Q: The target is the S4 RNA-binding domain of tyrosine--tRNA ligase 1 from Bacillus licheniformis, and the binder is a nanobody.

Target: LPLVEILVQSKLSPSKRQAREDITNGAVYVNGERRTDVADVLTADDRIEGQFTVIRRGKKKYFLLTY

Starting design: QLQLQESGPGLVKPSETLSLTCTVSGGSDSIRPYIWSWIRQPPGKGLEWIGHIIAARVTDYNPSLENRVTISVDTSKNQFSLKLSSVTAADTAVYYCARSPLNGVDPDDYDYRGQGTLVTVSS

This is the structural model for those sequences.
Amino acid sequence: LPLVEILVQSKLSPSKRQAREDITNGAVYVNGERRTDVADVLTADDRIEGQFTVIRRGKKKYFLLTY
Amino acid sequence: QLQLQESGPGLVKPSETLSLTCTVSGGSDSIRPYIWSWIRQPPGKGLEWIGHIIAARVTDYNPSLENRVTISVDTSKNQFSLKLSSVTAADTAVYYCARSPLNGVDPDDYDYRGQGTLVTVSS
Repeated sequence: LPLVEILVQSKLSPSKRQAREDITNGAVYVNGERRTDVADVLTADDRIEGQFTVIRRGKKKYFLLTY
Repeated sequence: QLQLQESGPGLVKPSETLSLTCTVSGGSDSIRPYIWSWIRQPPGKGLEWIGHIIAARVTDYNPSLENRVTISVDTSKNQFSLKLSSVTAADTAVYYCARSPLNGVDPDDYDYRGQGTLVTVSS
């Protein structure tokens, strides 16, 4: 599941272009860890207890992925 | 109705560790995680965010405190805890636990907050 697609579908980023910029600029965190690869893909290793991934853009915008 | 209640010692000696527990009661839908925060208000000053924890695992701390702060969760007891090490008189404050919804809402916009507990750091 591509990180760019997650950012757009969650509305953390308004477009794929903005999502790529947000990633490149170091504004995106997955489970508290910064991700800067625009080709990044979330895997099962990114799931807390198999159930959740916490996405942050910037300082205050959070989205919870549930599986 | 959800309620948050702080507990722990009201007096802590300098250089020791301040330890507080927040007990969450009143039963909300617990399938979905929230942002669980600790904040404090020193006498005569504004509120200061200490840190928060999400999904019992993802923490973020105030940079001015991060070397001394640990926030953790005991899900079996519906509790989350604060440990603040190496305290000084500057850590005297009313400490509150709080909850914020997750998904785009400002984590400093709390929907529930405890009544607060005074912790005095003194010899």

How does this design sit on the target?

A: Every structure here is modeled, and every verdict on binding is a prediction from that model, not a measurement. Numbering is sequential along each chain, without an antibody scheme.

The nanobody covers the target's strands around Tyr62. Binder Ile35, His52, Ile54 and Leu102 pack against that tyrosine, and His52 also hydrogen-bonds to it. In CDR3, binder Asp106 and Asp108 form salt bridges with Lys60 in a target loop.

Q: What do R57F and V58H do together in CDR2?

A: The design scores far below the start. Binder Arg57 originally rests on target Ile48, and Val58 on target Asn31 and Val54. With two rings in their place, no reliable pose emerges, so neither edit can be singled out.

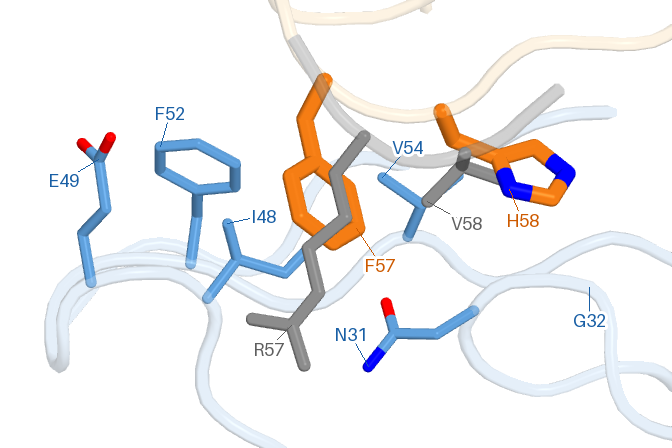
R57F and V58H, with old side chains gray, new ones orange, and target residues including Asn31, Ile48 and Val54 blue. Throughout, dashed lines are the polar contacts of just the one model drawn; the text counts only contacts that most of the models share.

Q: What about I54N?

A: It is predicted to impair binding severely. Binder Ile54 lies against target Val54 and Tyr62, whereas the asparagine variant cannot be placed with confidence. A polar amide probably suits this hydrophobic patch poorly.

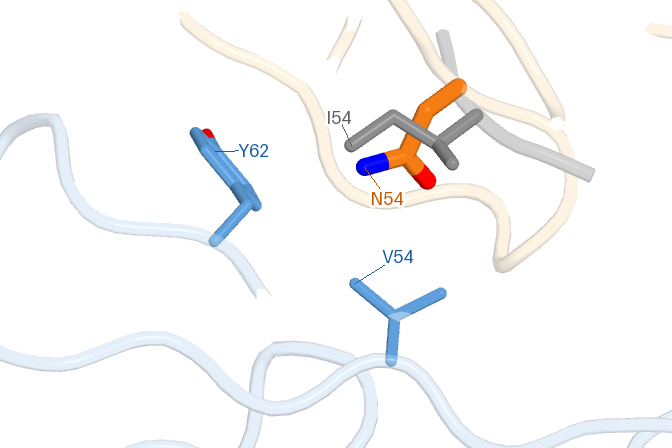
I54N beside target Val54 and Tyr62.

Q: And L102A, in CDR3?

A: It scores about level with the start, which stays the best design so far. Leucine touches target Tyr62 and Leu64, while alanine reaches only Leu64, suggesting that the extra bulk is dispensable.

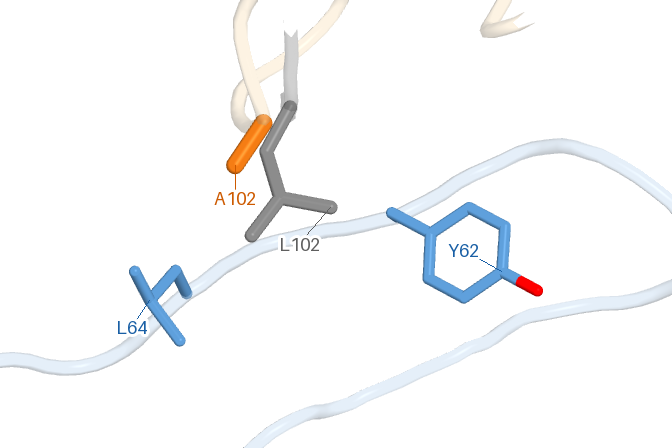
L102A with target Tyr62 and Leu64.

Q: How does P33F with R57W fare?

A: It underperforms in silico. In the start, Pro33 of CDR1 sits on target Phe52 and Leu64, and binder Arg57 on target Ile48. The aromatic replacements may be too bulky, but the pose is too uncertain to tell.

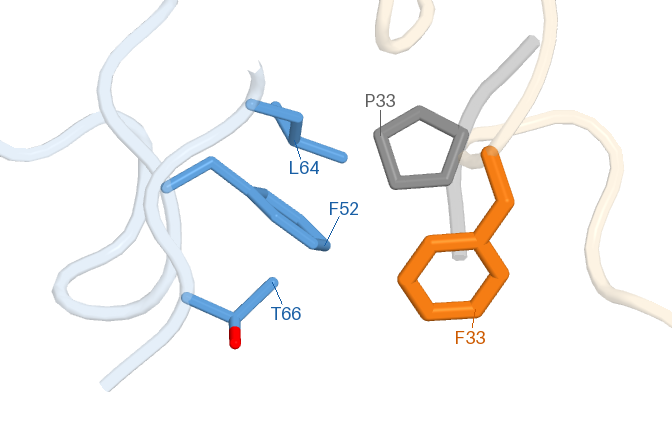
P33F near target Phe52, Leu64 and Thr66.

Q: What happens with V105G and P107A in CDR3?

A: The pair is predicted to improve binding, and both edits carry forward. Binder Ala107 keeps proline's packing against target Lys60, adds a backbone hydrogen bond to it and reaches Tyr62. Alanine has the backbone NH that proline lacks, which may help, though the edits are not separated. Binder position 105 only grazes Lys60 either way. Binder Asp106 gains packing and a salt bridge with target Lys61, while binder Gly104 loses its backbone bond to Tyr62.

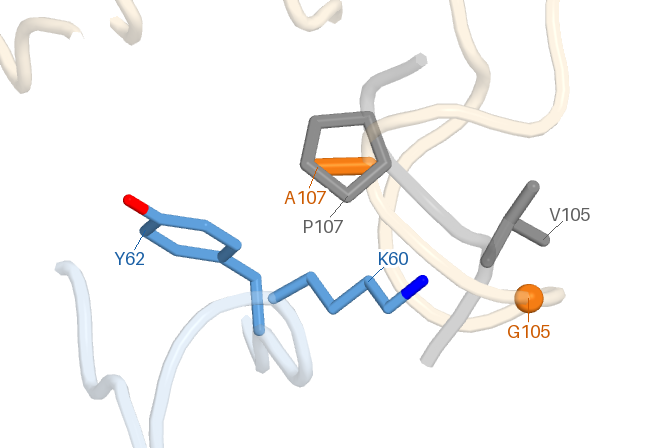
V105G and P107A with target Lys60 and Tyr62.

Q: From there, what about V58T and L102I?

A: This scores far below the best design so far. Binder Thr58 keeps target Asn31 but loses Val54, while Ile102 adds target Phe63 to leucine's contacts. The lost hydrophobic contact is a plausible cause, but either edit could contribute.

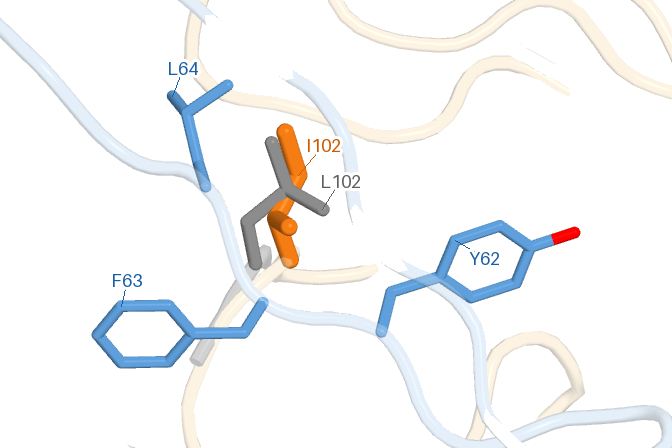
L102I against target Tyr62, Phe63 and Leu64.

Q: And V58N with L102R?

A: It underperforms by a wide margin in silico, with no dependable pose. Binder Val58 and Leu102 normally cover target Val54 and Leu64, respectively, and those nonpolar surfaces may disfavor an amide and a charge.

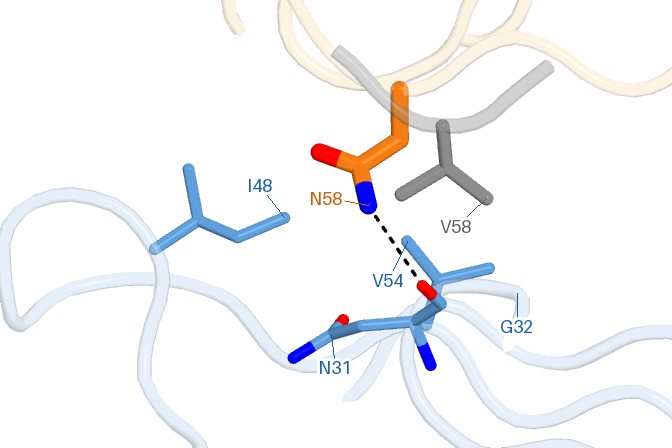
V58N among target Asn31, Gly32, Ile48 and Val54.

Q: What does P33I do?

A: It outperforms the best design so far in silico and is kept. By this stage binder Pro33 only brushes target Leu64, whereas isoleucine packs against both Phe52 and Leu64, apparently filling that hydrophobic patch better. Binder Asn103 also picks up a backbone hydrogen bond with target Tyr62.

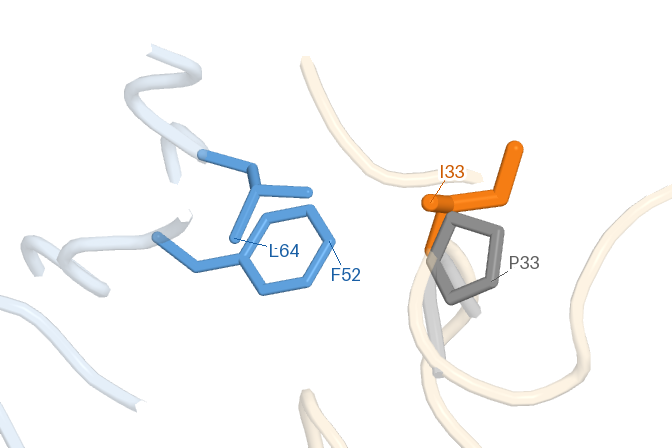
P33I beside target Phe52 and Leu64.

Q: How about I54W?

A: It is predicted to impair binding greatly. Isoleucine's fit against target Val54 and Tyr62 gives way to an unresolved pose. Tryptophan is hydrophobic too, so size or shape probably matters here as well.

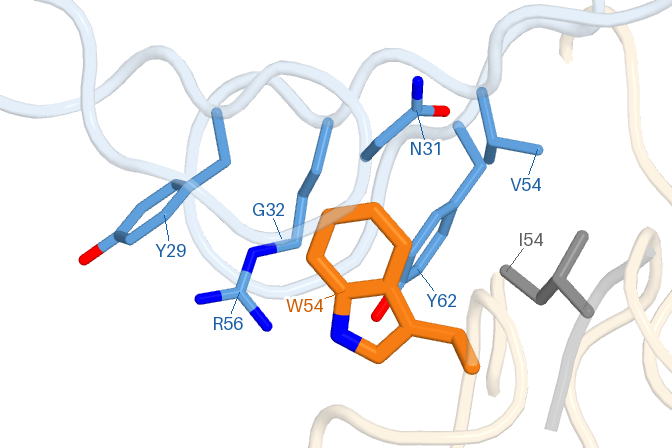
I54W amid target residues including Val54, Arg56 and Tyr62.

Q: What comes of I33M with N103L?

A: The design scores far lower. Binder Met33 loses target Phe52 and only skims Leu64. Binder Asn103 hydrogen-bonds to the backbones of target Tyr62 and Leu64 and lies against Phe63, but leucine there makes no lasting contact. Binder Leu102 also loses Tyr62. Both sites give up contacts, so the cost may be shared.

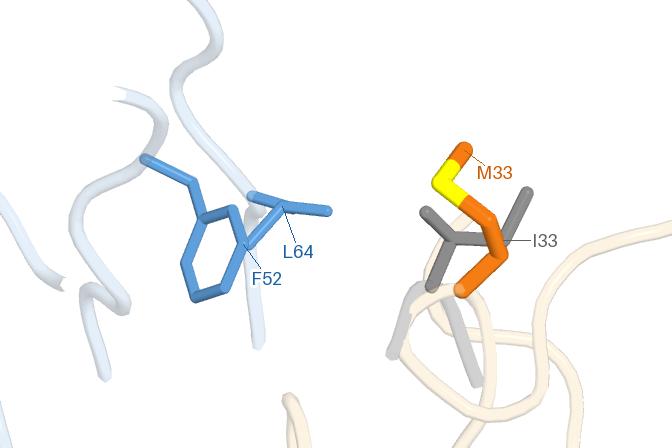
I33M near target Phe52 and Leu64.

Q: And L102K with A107Y?

A: It underperforms heavily in silico. Binder Lys102 scarcely reaches leucine's partners, target Tyr62 and Leu64. Binder Tyr107 still packs against target Lys60 and Tyr62 but lacks alanine's backbone bond. Binder Asn103 loses its backbone bond to Tyr62, and Asp106 its packing on target Lys61, suggesting a wider disturbance of CDR3.

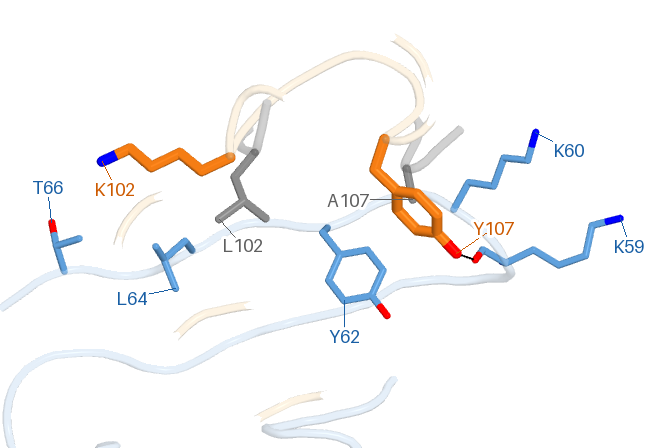
L102K and A107Y with target residues including Lys60, Tyr62 and Leu64.

Q: What about S30D, in CDR1?

A: It scores above the best design so far and carries forward. Neither serine nor aspartate holds a contact with the target. Nearby, binder Arg32 gains a hydrogen bond to target Gln51, while binder Asn103 loses its backbone bond to target Tyr62. The benefit may be indirect, through the positioning of CDR1.

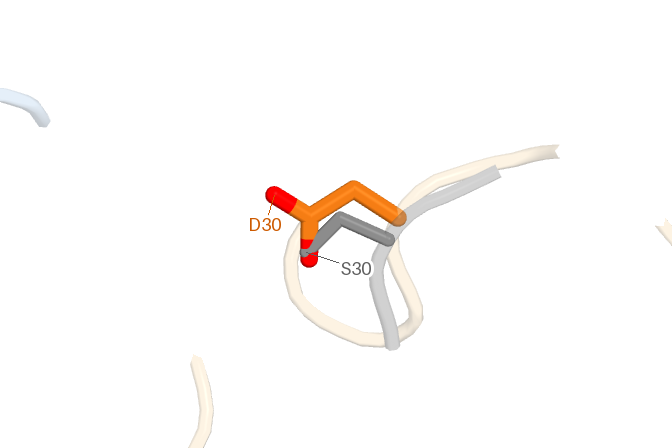
S30D, with no target residue close enough to draw.

Q: How do I54V and L102A fare together?

A: They are predicted to improve binding, and both are kept. The binder's new Val54 retains isoleucine's contacts with target Val54 and Tyr62, while Ala102 keeps target Leu64 and drops Tyr62. The contacts don't explain the gain. L102A alone is neutral in the starting design, which hints at the valine, but the background now differs.

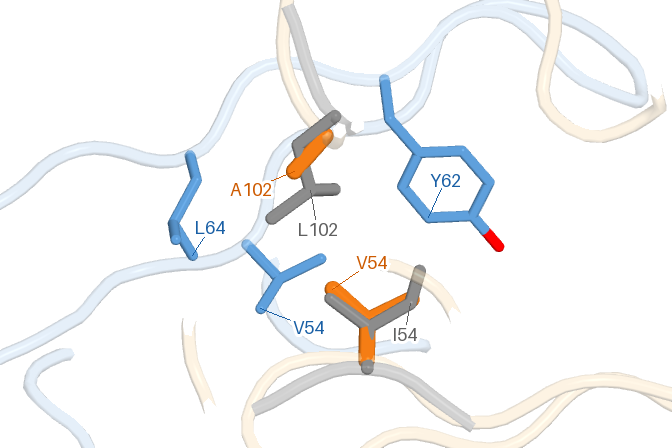
I54V and L102A with target Val54, Tyr62 and Leu64.

Q: What do R57H and A102S change?

A: The design scores about the same, and neither edit is kept. Binder His57 stays on target Ile48 and adds a hydrogen bond to Glu49. Binder Ser102 trades packing on target Leu64 for a backbone bond with it. A salt bridge that binder Asp60 now makes with target Arg56 disappears, so gains and losses may cancel.

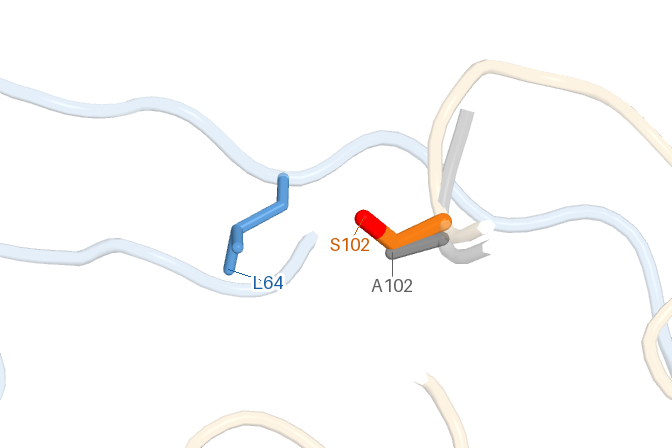
A102S beside target Leu64.

Q: And V54A with D60S?

A: This scores below the best design so far. Binder Ala54 still meets target Val54 and Tyr62, though with less side chain to bury. Binder Ser60 only grazes target Arg56 and Tyr62, giving up the salt bridge. Either change could account for the drop.

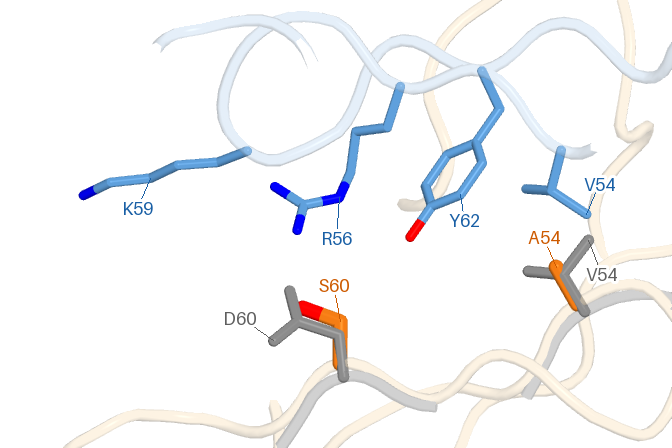
V54A and D60S near target Val54, Arg56, Lys59 and Tyr62.

Q: What happens with V58Q and D106E?

A: They are predicted to impair binding sharply. Binder Gln58 keeps valine's contacts and adds a hydrogen bond to the backbone of target Gly32. Binder Glu106 still touches target Lys60 and Lys61 but loses both salt bridges. The longer acid may misplace its charge, although glutamine could carry its own cost.

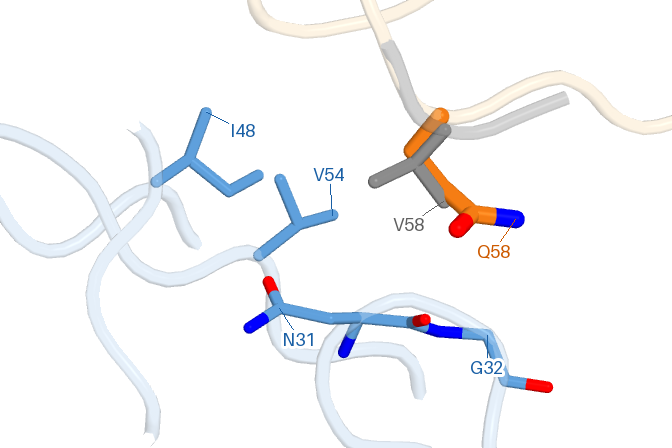
V58Q among target Asn31, Gly32, Ile48 and Val54.

Q: How about D108Y?

A: Predicted binding is essentially unchanged, and the aspartate stays. Tyrosine keeps the packing on target Lys60 without the salt bridge, and binder Asp106 loses its hold on target Lys61. The ring's packing may compensate.

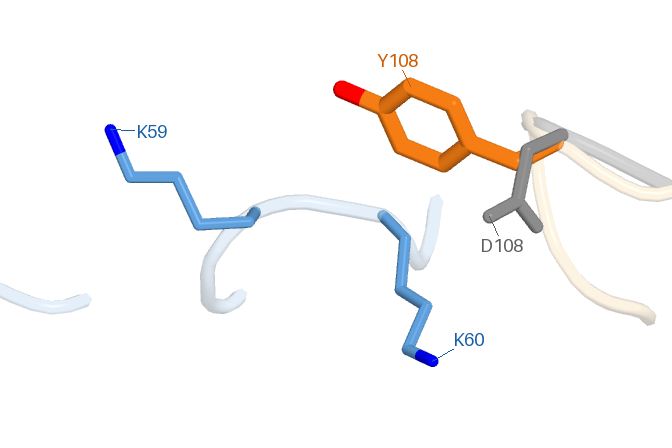
D108Y beside target Lys59 and Lys60.

Q: And G104S?

A: It roughly ties in silico and is not kept. Binder Gly104 only brushes target Tyr62, and serine makes no stable contact. Binder Asp106 loses its salt bridge to target Lys60 and its packing on Lys61, at no evident cost.

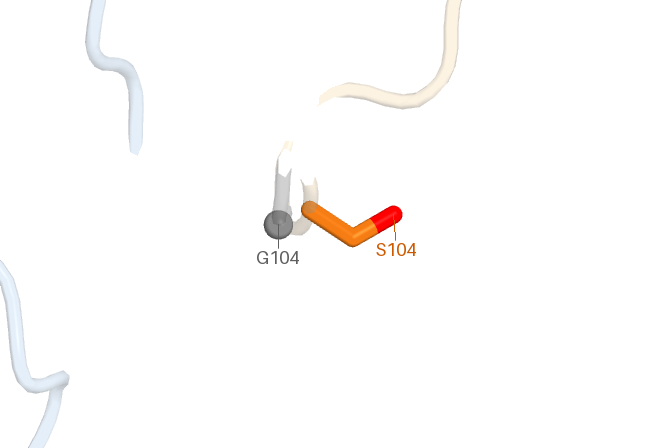
G104S, with no target residue near enough to show.

Q: Which design ranks highest overall?

A: The one carrying S30D, P33I, I54V, L102A, V105G and P107A. It scores far above the start, and its interface is predicted with confidence.

Final design: QLQLQESGPGLVKPSETLSLTCTVSGGSDDIRIYIWSWIRQPPGKGLEWIGHIVAARVTDYNPSLENRVTISVDTSKNQFSLKLSSVTAADTAVYYCARSPANGGDADDYDYRGQGTLVTVSS

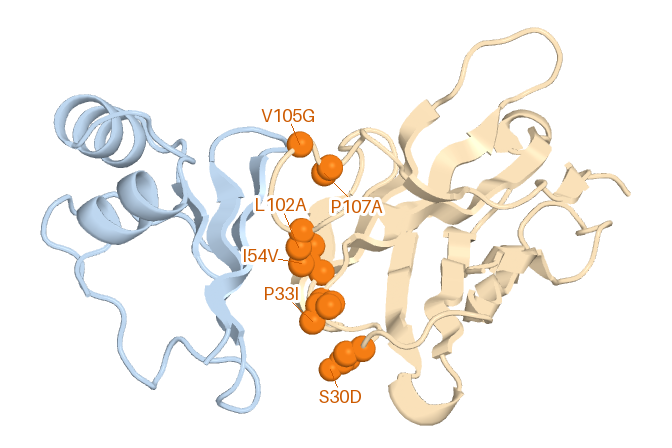
The final complex, with the target pale blue, the binder pale orange and side chains that differ from the start as orange spheres.

Q: What does this target want from a binder?

A: The predictions favor medium-sized hydrophobic side chains over its strands: binder Ile33 on target Phe52 and Leu64, binder Val54 and Val58 on target Val54, and binder Ile35 on target Tyr62, with His52 supplying a hydrogen bond there. In CDR3, alanine suffices at 102, while Asn103 and Ala107 hydrogen-bond to the target's backbone.

Around that core, the favored design matches acids to the target's basic residues: binder Asp60 to Arg56, and Asp106 to Lys60 and Lys61. Binder Asp108 also pairs with Lys60, but appears replaceable by tyrosine.

The clearest things to avoid are a polar amide or a bulky ring at binder position 54. The predictions also disfavor polar residues at 58, large aromatics at 57, positive charge at 102 and leucine at 103, though that evidence comes only from paired edits.